# Shaping a nanobody against archaeal ribonuclease P protein component 1

The starting design is a 124-residue nanobody that the model cannot place on its target with any confidence. That target is archaeal ribonuclease P protein component 1, possibly just one domain of it. Every structure and binding effect here is computed, and none should be taken as an experimental result.

Target sequence: MLQQEKKRQQALQILKTNFINSFLENKLHPQIKGRVINETKNSFLVETNQGEKRTLKQNNIFTFTFQDKKKYKINGNLLVGNIWERLKKY

Starting nanobody: EVQLVESGGGVVQPGRSLRLSCAASGFTFSNYETHWVRQAPGKGLEWIGYISFNGYTEYNPSLKSLVTISRDDSTNTLYLQMNSLRAEDTAIYYCAKADSGITIDDDLDYLDYWGKGTLVTVSS

Predicted starting complex, target first:
Amino acid sequence: MLQQEKKRQQALQILKTNFINSFLENKLHPQIKGRVINETKNSFLVETNQGEKRTLKQNNIFTFTFQDKKKYKINGNLLVGNIWERLKKY
Amino acid sequence: EVQLVESGGGVVQPGRSLRLSCAASGFTFSNYETHWVRQAPGKGLEWIGYISFNGYTEYNPSLKSLVTISRDDSTNTLYLQMNSLRAEDTAIYYCAKADSGITIDDDLDYLDYWGKGTLVTVSS
Repeated sequence: MLQQEKKRQQALQILKTNFINSFLENKLHPQIKGRVINETKNSFLVETNQGEKRTLKQNNIFTFTFQDKKKYKINGNLLVGNIWERLKKY
Repeated sequence: EVQLVESGGGVVQPGRSLRLSCAASGFTFSNYETHWVRQAPGKGLEWIGYISFNGYTEYNPSLKSLVTISRDDSTNTLYLQMNSLRAEDTAIYYCAKADSGITIDDDLDYLDYWGKGTLVTVSS
């Protein structure tokens, strides 16, 4: 019936996943790109080619690549909270 | 309810510039990203670019030198400036928005709200 609604629901499921080991790029600060090694309520810790760098979630735009090779572009404000908080919210 | 209404299309001579407008209602640009997309006669949809919730812009690399996206938060209006227009720029131009704040592989199917479009014809 609504192919668009199916795609929207698929996209929203990513907000409930564990981002550890995904490949992150901060679109506003492209030097911050690499493997996500840790996550807090408000930030990601990223293993970059110039060392570990922390990036805030709020007011940033990220792309994430997971094992499925799909590239997800996500408003970082949607990612505020740890995995358990997002599981409850979404 | 979300509404997007494009305007500013028409017939224009090659080499000229044109600015399209998209009047938005039912949402605030500072909370969402909005896109320009076009469709030439007989062709598929072609993504032009977007402006993010915080003003960041990104463009289709093949069009980057020819277009600029801007917005006016006080009038809730999105703009597409097009320069040095050519016949191949003849198309229906749409503005669109993603409801979820997420897109996958830049797939246009994640754009949930579309305007009706405005026709630009580049003709001598």

Numbering runs sequentially along each chain and follows no antibody scheme. Each step edits the parent sequence, meaning the best nanobody so far.

## Step 1: F53L, T103Y and I104D

F53L falls in CDR2, and T103Y and I104D in CDR3; without a reliable pose, the old residues have no assignable contacts. Predicted binding strength is lower than for the parent sequence, which stays. The variant has no settled pose either, so contacts cannot explain the drop.

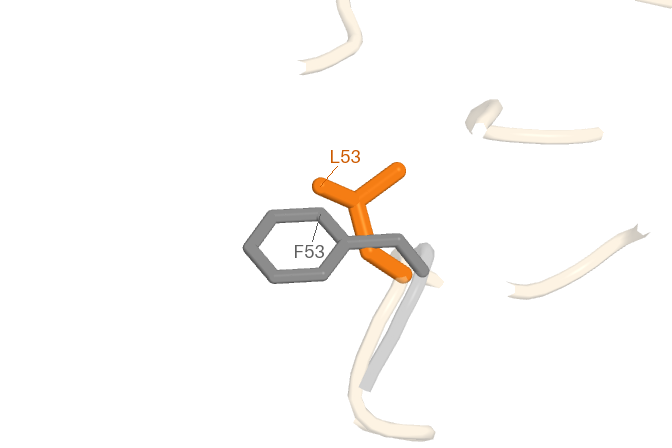
F53L, with the old binder laid onto the new pose: old side chain gray, new one orange, and no target residue (blue in close-ups) near enough to draw. These views use one predicted model apiece and draw its polar contacts as dashes; the text counts only contacts that most of the models share.

## Step 2: S100L and D105P

Both edits replace polar CDR3 residues that have no defined partners. Judged against the parent sequence, the variant's predicted hold is firmer, and both edits are carried forward.

A pose now emerges, with L100 against target helix residues A11 and L12, and P105 against K71 on a target strand. Leucine plausibly covers a nonpolar patch while proline stiffens the loop, though their contributions cannot be separated.

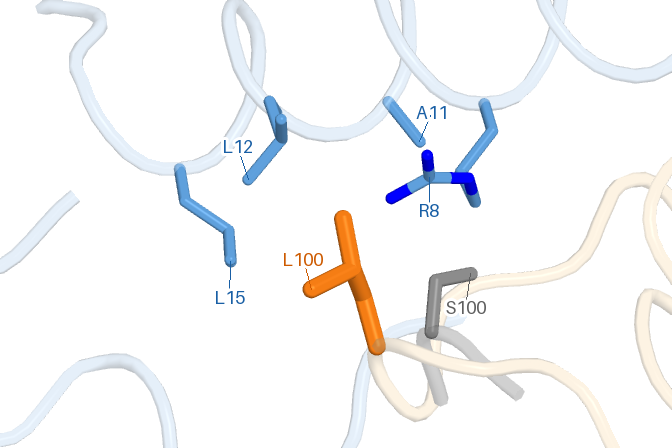
S100L beside target R8, A11, L12 and L15.

## Step 3: N54I and G55S

In CDR2, N54 only grazes target L28, N59 and I61, and G55 has no lasting contact. In this binder, N54I with G55S leaves predicted binding about the same, so the parent sequence is kept.

I54 rests more fully on those residues, while S55 still finds no partner. Elsewhere, binder I102 reaches target I14. Target K7 gains a hydrogen bond to the binder's D109 backbone but loses its salt bridge to D107 and its packing with D109 and Y110. These changes may simply cancel.

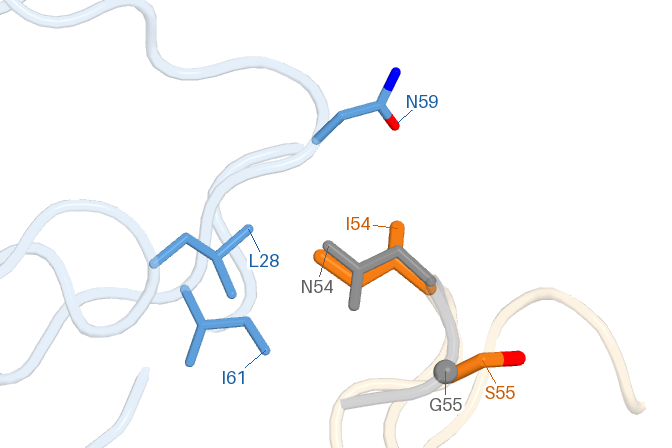
N54I and G55S near target L28, N59 and I61.

## Step 4: E33W and L100F

E33 in CDR1 forms a salt bridge with target K73, and L100 lies on target A11 and L12. Put simply, these aromatic replacements are expected to make the binder stick far less tightly, and neither is kept. The pose becomes uncertain, perhaps through the lost charge pair, the added bulk, or both.

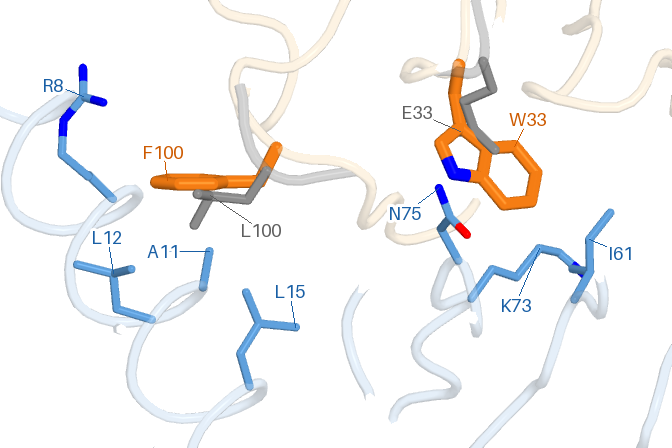
L100F and E33W with target R8, A11, L12, L15, I61, K73 and N75.

## Step 5: L100S and I104L

L100, on target A11 and L12, returns to serine, while I104, on target Y72, becomes leucine. Judged against the parent sequence, the pair confers diminished predicted binding and is dropped. No dependable pose remains. Losing leucine's nonpolar surface at 100 is a reasonable explanation, although the altered branching at 104 could also matter.

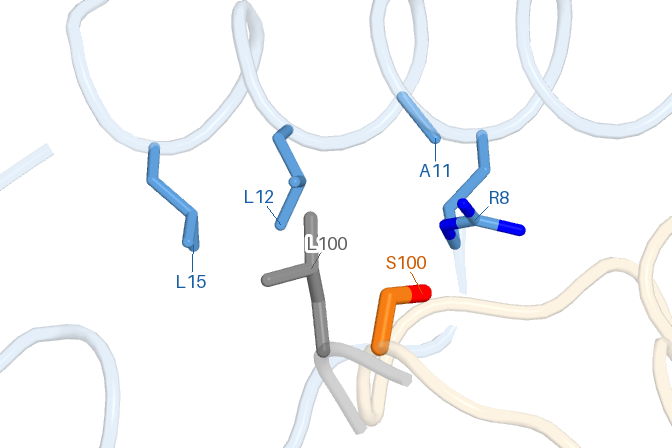
L100S beside target R8, A11, L12 and L15.

## Step 6: F53T and Y110W

F53 covers target N59, N60, I61 and N75, while Y110 in CDR3 leans on target K7 and A11. Here is what the edits do: they lower predicted affinity, so the parent sequence stands. The model no longer places the binder reliably. Threonine may cover too little at 53, or tryptophan may fit poorly against the helix.

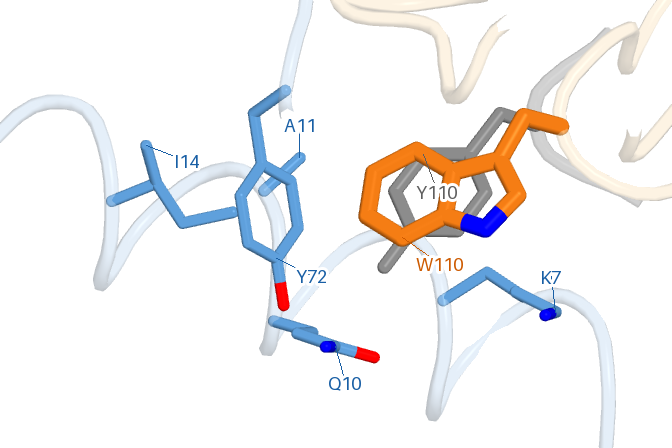
Y110W among target K7, Q10, A11, I14 and Y72.

## Step 7: Y50R and D107I

Y50 in CDR2 lies against target K73, and D107 in CDR3 pairs with the charge of target K7. Computed binding strength is far lower than for the parent sequence, and the edits are discarded. There is no clear pose to inspect, but electrostatics suggests a cause: one edit puts positive charge beside a lysine, and the other removes a lysine's acidic partner.

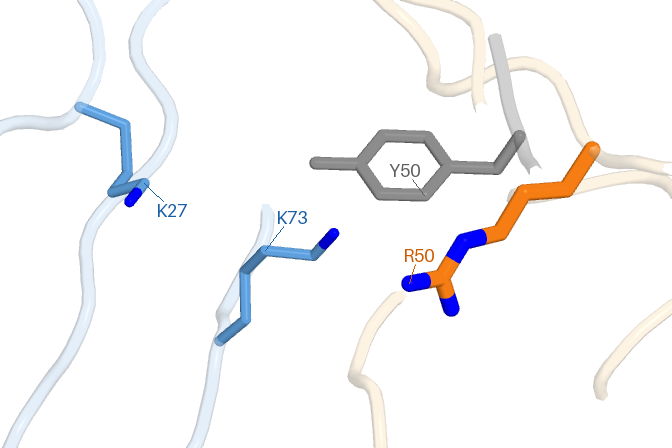
Y50R near target K27 and K73.

## Step 8: I104E and Y110L

I104 contacts target Y72, and Y110 contacts target K7 and A11. Judged against the parent sequence, the variant's modelled hold is much looser, and it is set aside. Its placement is unresolved. A carboxylate may be unwelcome beside the target's aromatic ring, or leucine may fail to replace tyrosine's broad face along the helix.

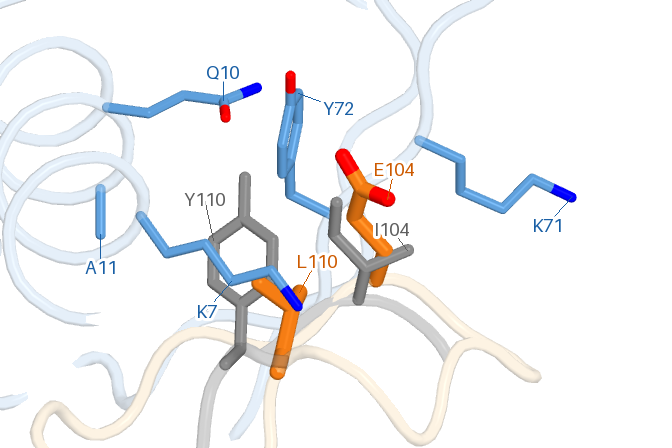
Y110L and I104E with target K7, Q10, A11, K71 and Y72.

## Step 9: E58D and L100V

Each edit shortens a side chain by one carbon. E58 in CDR2 makes a salt bridge to target K27, and L100 touches target A11 and L12. In this binder, the pair sharply reduces predicted binding and is not retained. The pose loses definition even though the chemistry is conserved, suggesting that reach matters at one or both positions.

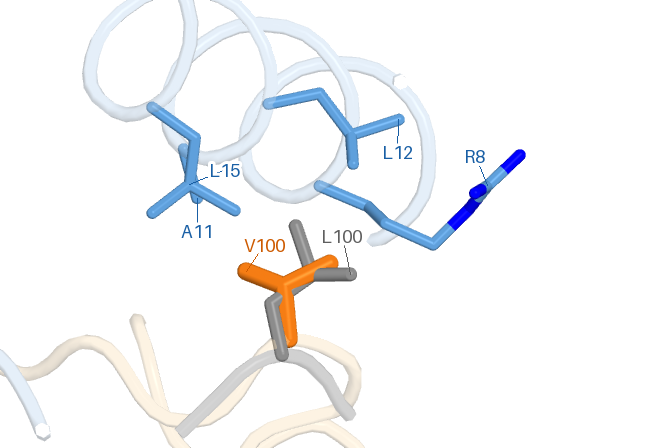
L100V beside target R8, A11, L12 and L15.

## Step 10: A98Q, T103S and I104Q

Within CDR3, A98 has no persistent target contact, and I104 rests on target Y72. T103 pairs backbone to backbone with target K73 and also makes a further hydrogen bond to it. Put simply, the edits are predicted to make the binder stick far more tightly, and all three enter the parent sequence.

Q98 still has no steady partner, S103 keeps only the backbone pairing, and Q104 stays on target Y72. Binder L100, I102 and D107 gain packing against target R8, I14 and K7, respectively, while binder D99 loses its salt bridge to target R8. The loop may seat better as a whole, but the contacts do not readily explain so large a gain.

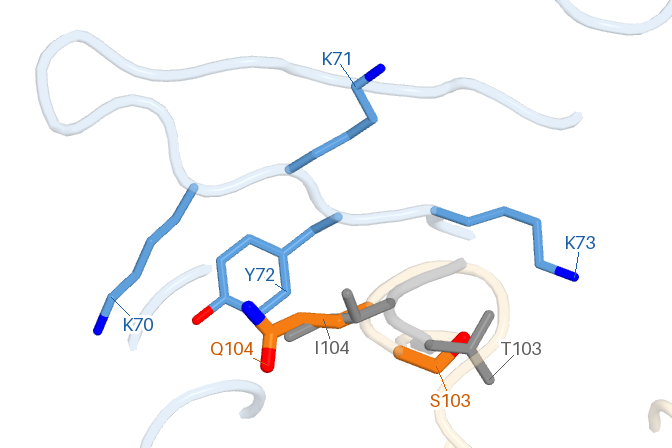
T103S and I104Q alongside target K70, K71, Y72 and K73.

## Step 11: Q104I and P105D

Both edits restore starting residues. Q104 touches target Y72, and P105 sits against target K71 and Y72. Judged against the parent sequence, the reversions confer greatly diminished predicted binding and are dropped. No convincing pose survives. This fits the idea that proline shapes the loop, though the loss of glutamine may contribute.

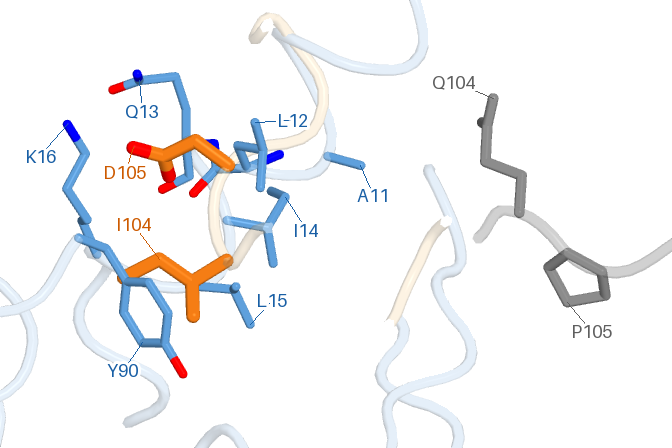
Q104I and P105D, with the variant laid onto the earlier design's pose, showing target A11 through K16 and Y90.

## Step 12: S52R and I102Y

S52 in CDR2 just brushes target I61, whereas I102 in CDR3 nestles among target A11, I14, L15, Y72 and I74. The effect is a steep fall in predicted affinity, and the parent sequence is unchanged. The binder cannot be positioned with confidence. Tyrosine may be too large for that nonpolar pocket between helix and strand, and arginine may crowd the CDR2 contact.

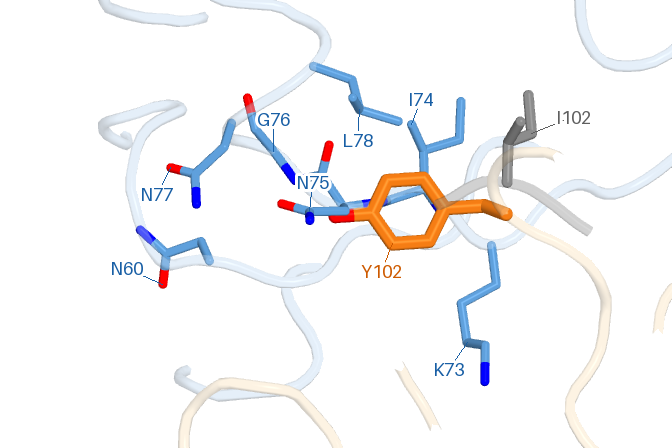
I102Y, with the variant laid onto the earlier design's pose, showing target N60 and K73 through L78.

## Step 13: S52V and F53L

S52 makes only glancing contact with target I61, and F53 lies over target N59, I61 and N75. Predicted binding strength is higher than for the parent sequence, and both edits are carried forward.

V52 now presses on target I61, and L53 covers target N59, N60 and I61. Binder N31 gains a hydrogen bond to target N77, and binder Y56 one to the backbone of target K27. In exchange, binder N54 loses its hydrogen bond to the target N59 backbone, and binder Y56 and D107 stop packing against target I61 and K7, respectively.

A snugger aliphatic fit around target I61 is a likely reason. F53L also appears in step 1, with different companions and the opposite outcome, so its own effect is unknown.

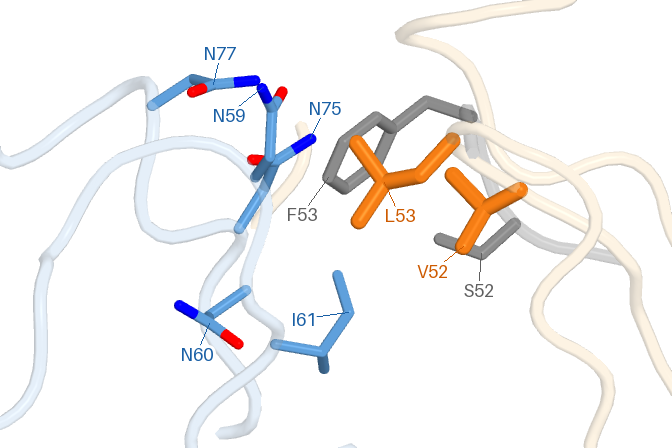
F53L and S52V near target N59, N60, I61, N75 and N77.

## Step 14: Y50K, Y56M and L100Q

Y50 rests on target K73, and L100 on target R8. Y56 in CDR2 lies against target K27 and L28 and hydrogen-bonds to the K27 backbone. Judged against the parent sequence, the variant's predicted hold is far looser, and it is discarded. Its pose is indeterminate. Any edit could be responsible: lysine brings like charges together, methionine lacks the hydroxyl, and glutamine makes a nonpolar side chain polar.

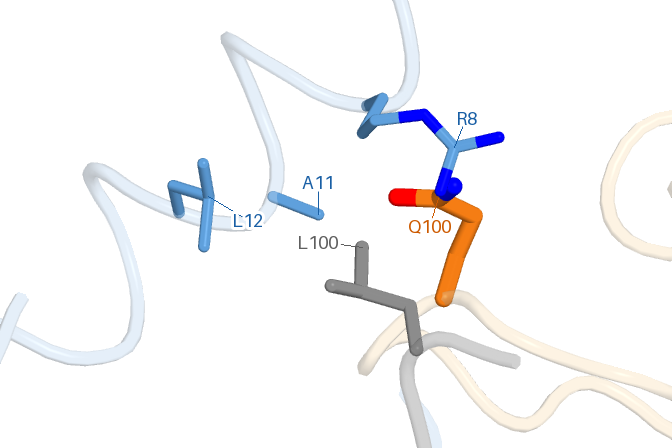
L100Q, with the variant laid onto the earlier design's pose, showing target R8, A11 and L12.

## Step 15: S103F, P105W and Y110Q

S103 pairs with the backbone of target K73, P105 touches target K71 and Y72, and Y110 lies along target K7. In this binder, the edits greatly reduce predicted binding, and none is kept. The model finds no trustworthy placement. Bulky rings may disturb the backbone pairing, while glutamine may give the target lysine less surface to rest on.

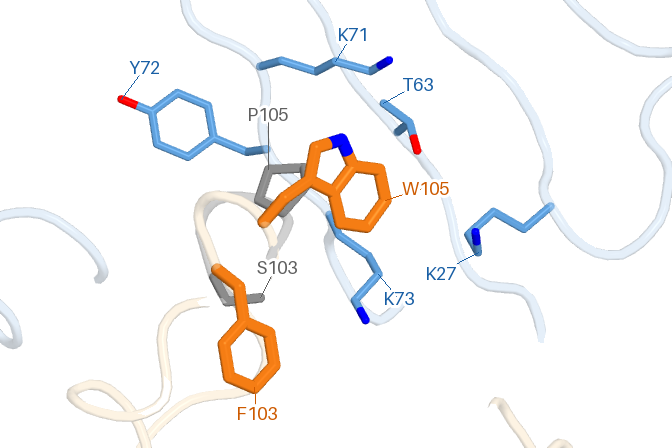
P105W and S103F with target K27, T63, K71, Y72 and K73.

## Step 16: N31D and L100S

N31 in CDR1 hydrogen-bonds to target N77, and L100 leans on target R8. Put simply, the pair is expected to make the binder stick less tightly, so the parent sequence stays.

D31 merely skims target N75 and S100 hardly reaches target L12, while binder Y110 picks up contact with target R8. That addition probably cannot make up for the lost hydrogen bond and leucine packing.

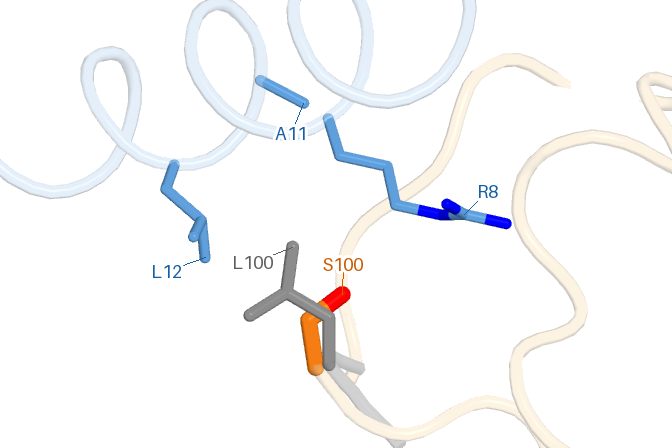
L100S beside target R8, A11 and L12.

## The final design

The best design overall comes from step 13 and is predicted to bind far better than the start. It carries S52V, F53L, A98Q, S100L, T103S, I104Q and D105P.

Final sequence: EVQLVESGGGVVQPGRSLRLSCAASGFTFSNYETHWVRQAPGKGLEWIGYIVLNGYTEYNPSLKSLVTISRDDSTNTLYLQMNSLRAEDTAIYYCAKQDLGISQPDDLDYLDYWGKGTLVTVSS

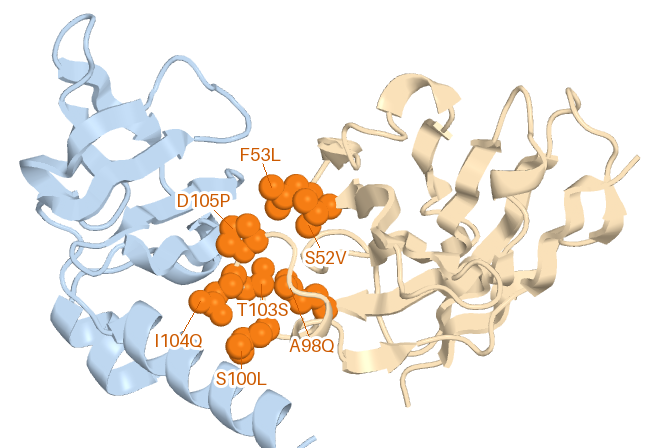
The whole final complex, target pale blue and binder pale orange, with side chains that differ from the start as orange spheres.

## What this target wants

The predictions favor a CDR3 that runs along the target strand, with binder G101 and S103 pairing backbone to backbone with target N75 and K73. Binder I102 fills the nonpolar pocket between helix and strand, L100 lies along target R8, and Q104 and P105 rest around target Y72. Every replacement of L100 accompanies weaker predicted binding, though always alongside other edits.

Around this core, the models favor acids facing the target's basic residues: binder E33 with target K73, E58 with K27, D107 and D109 with K7, and D112 with R8. Binder tyrosines at 50, 56 and 110 lie against those same lysines. Aliphatic residues at binder 52 and 53 suit target I61, and binder N31 offers an amide to target N77.

Since no edit is tested alone, the cautions are inferences. The predictions argue against adding positive charge at binder 50 or 52, removing or shortening the acids at 33, 58 and 107, replacing the interface tyrosines, and putting large aromatic rings at 100, 102, 103 or 105.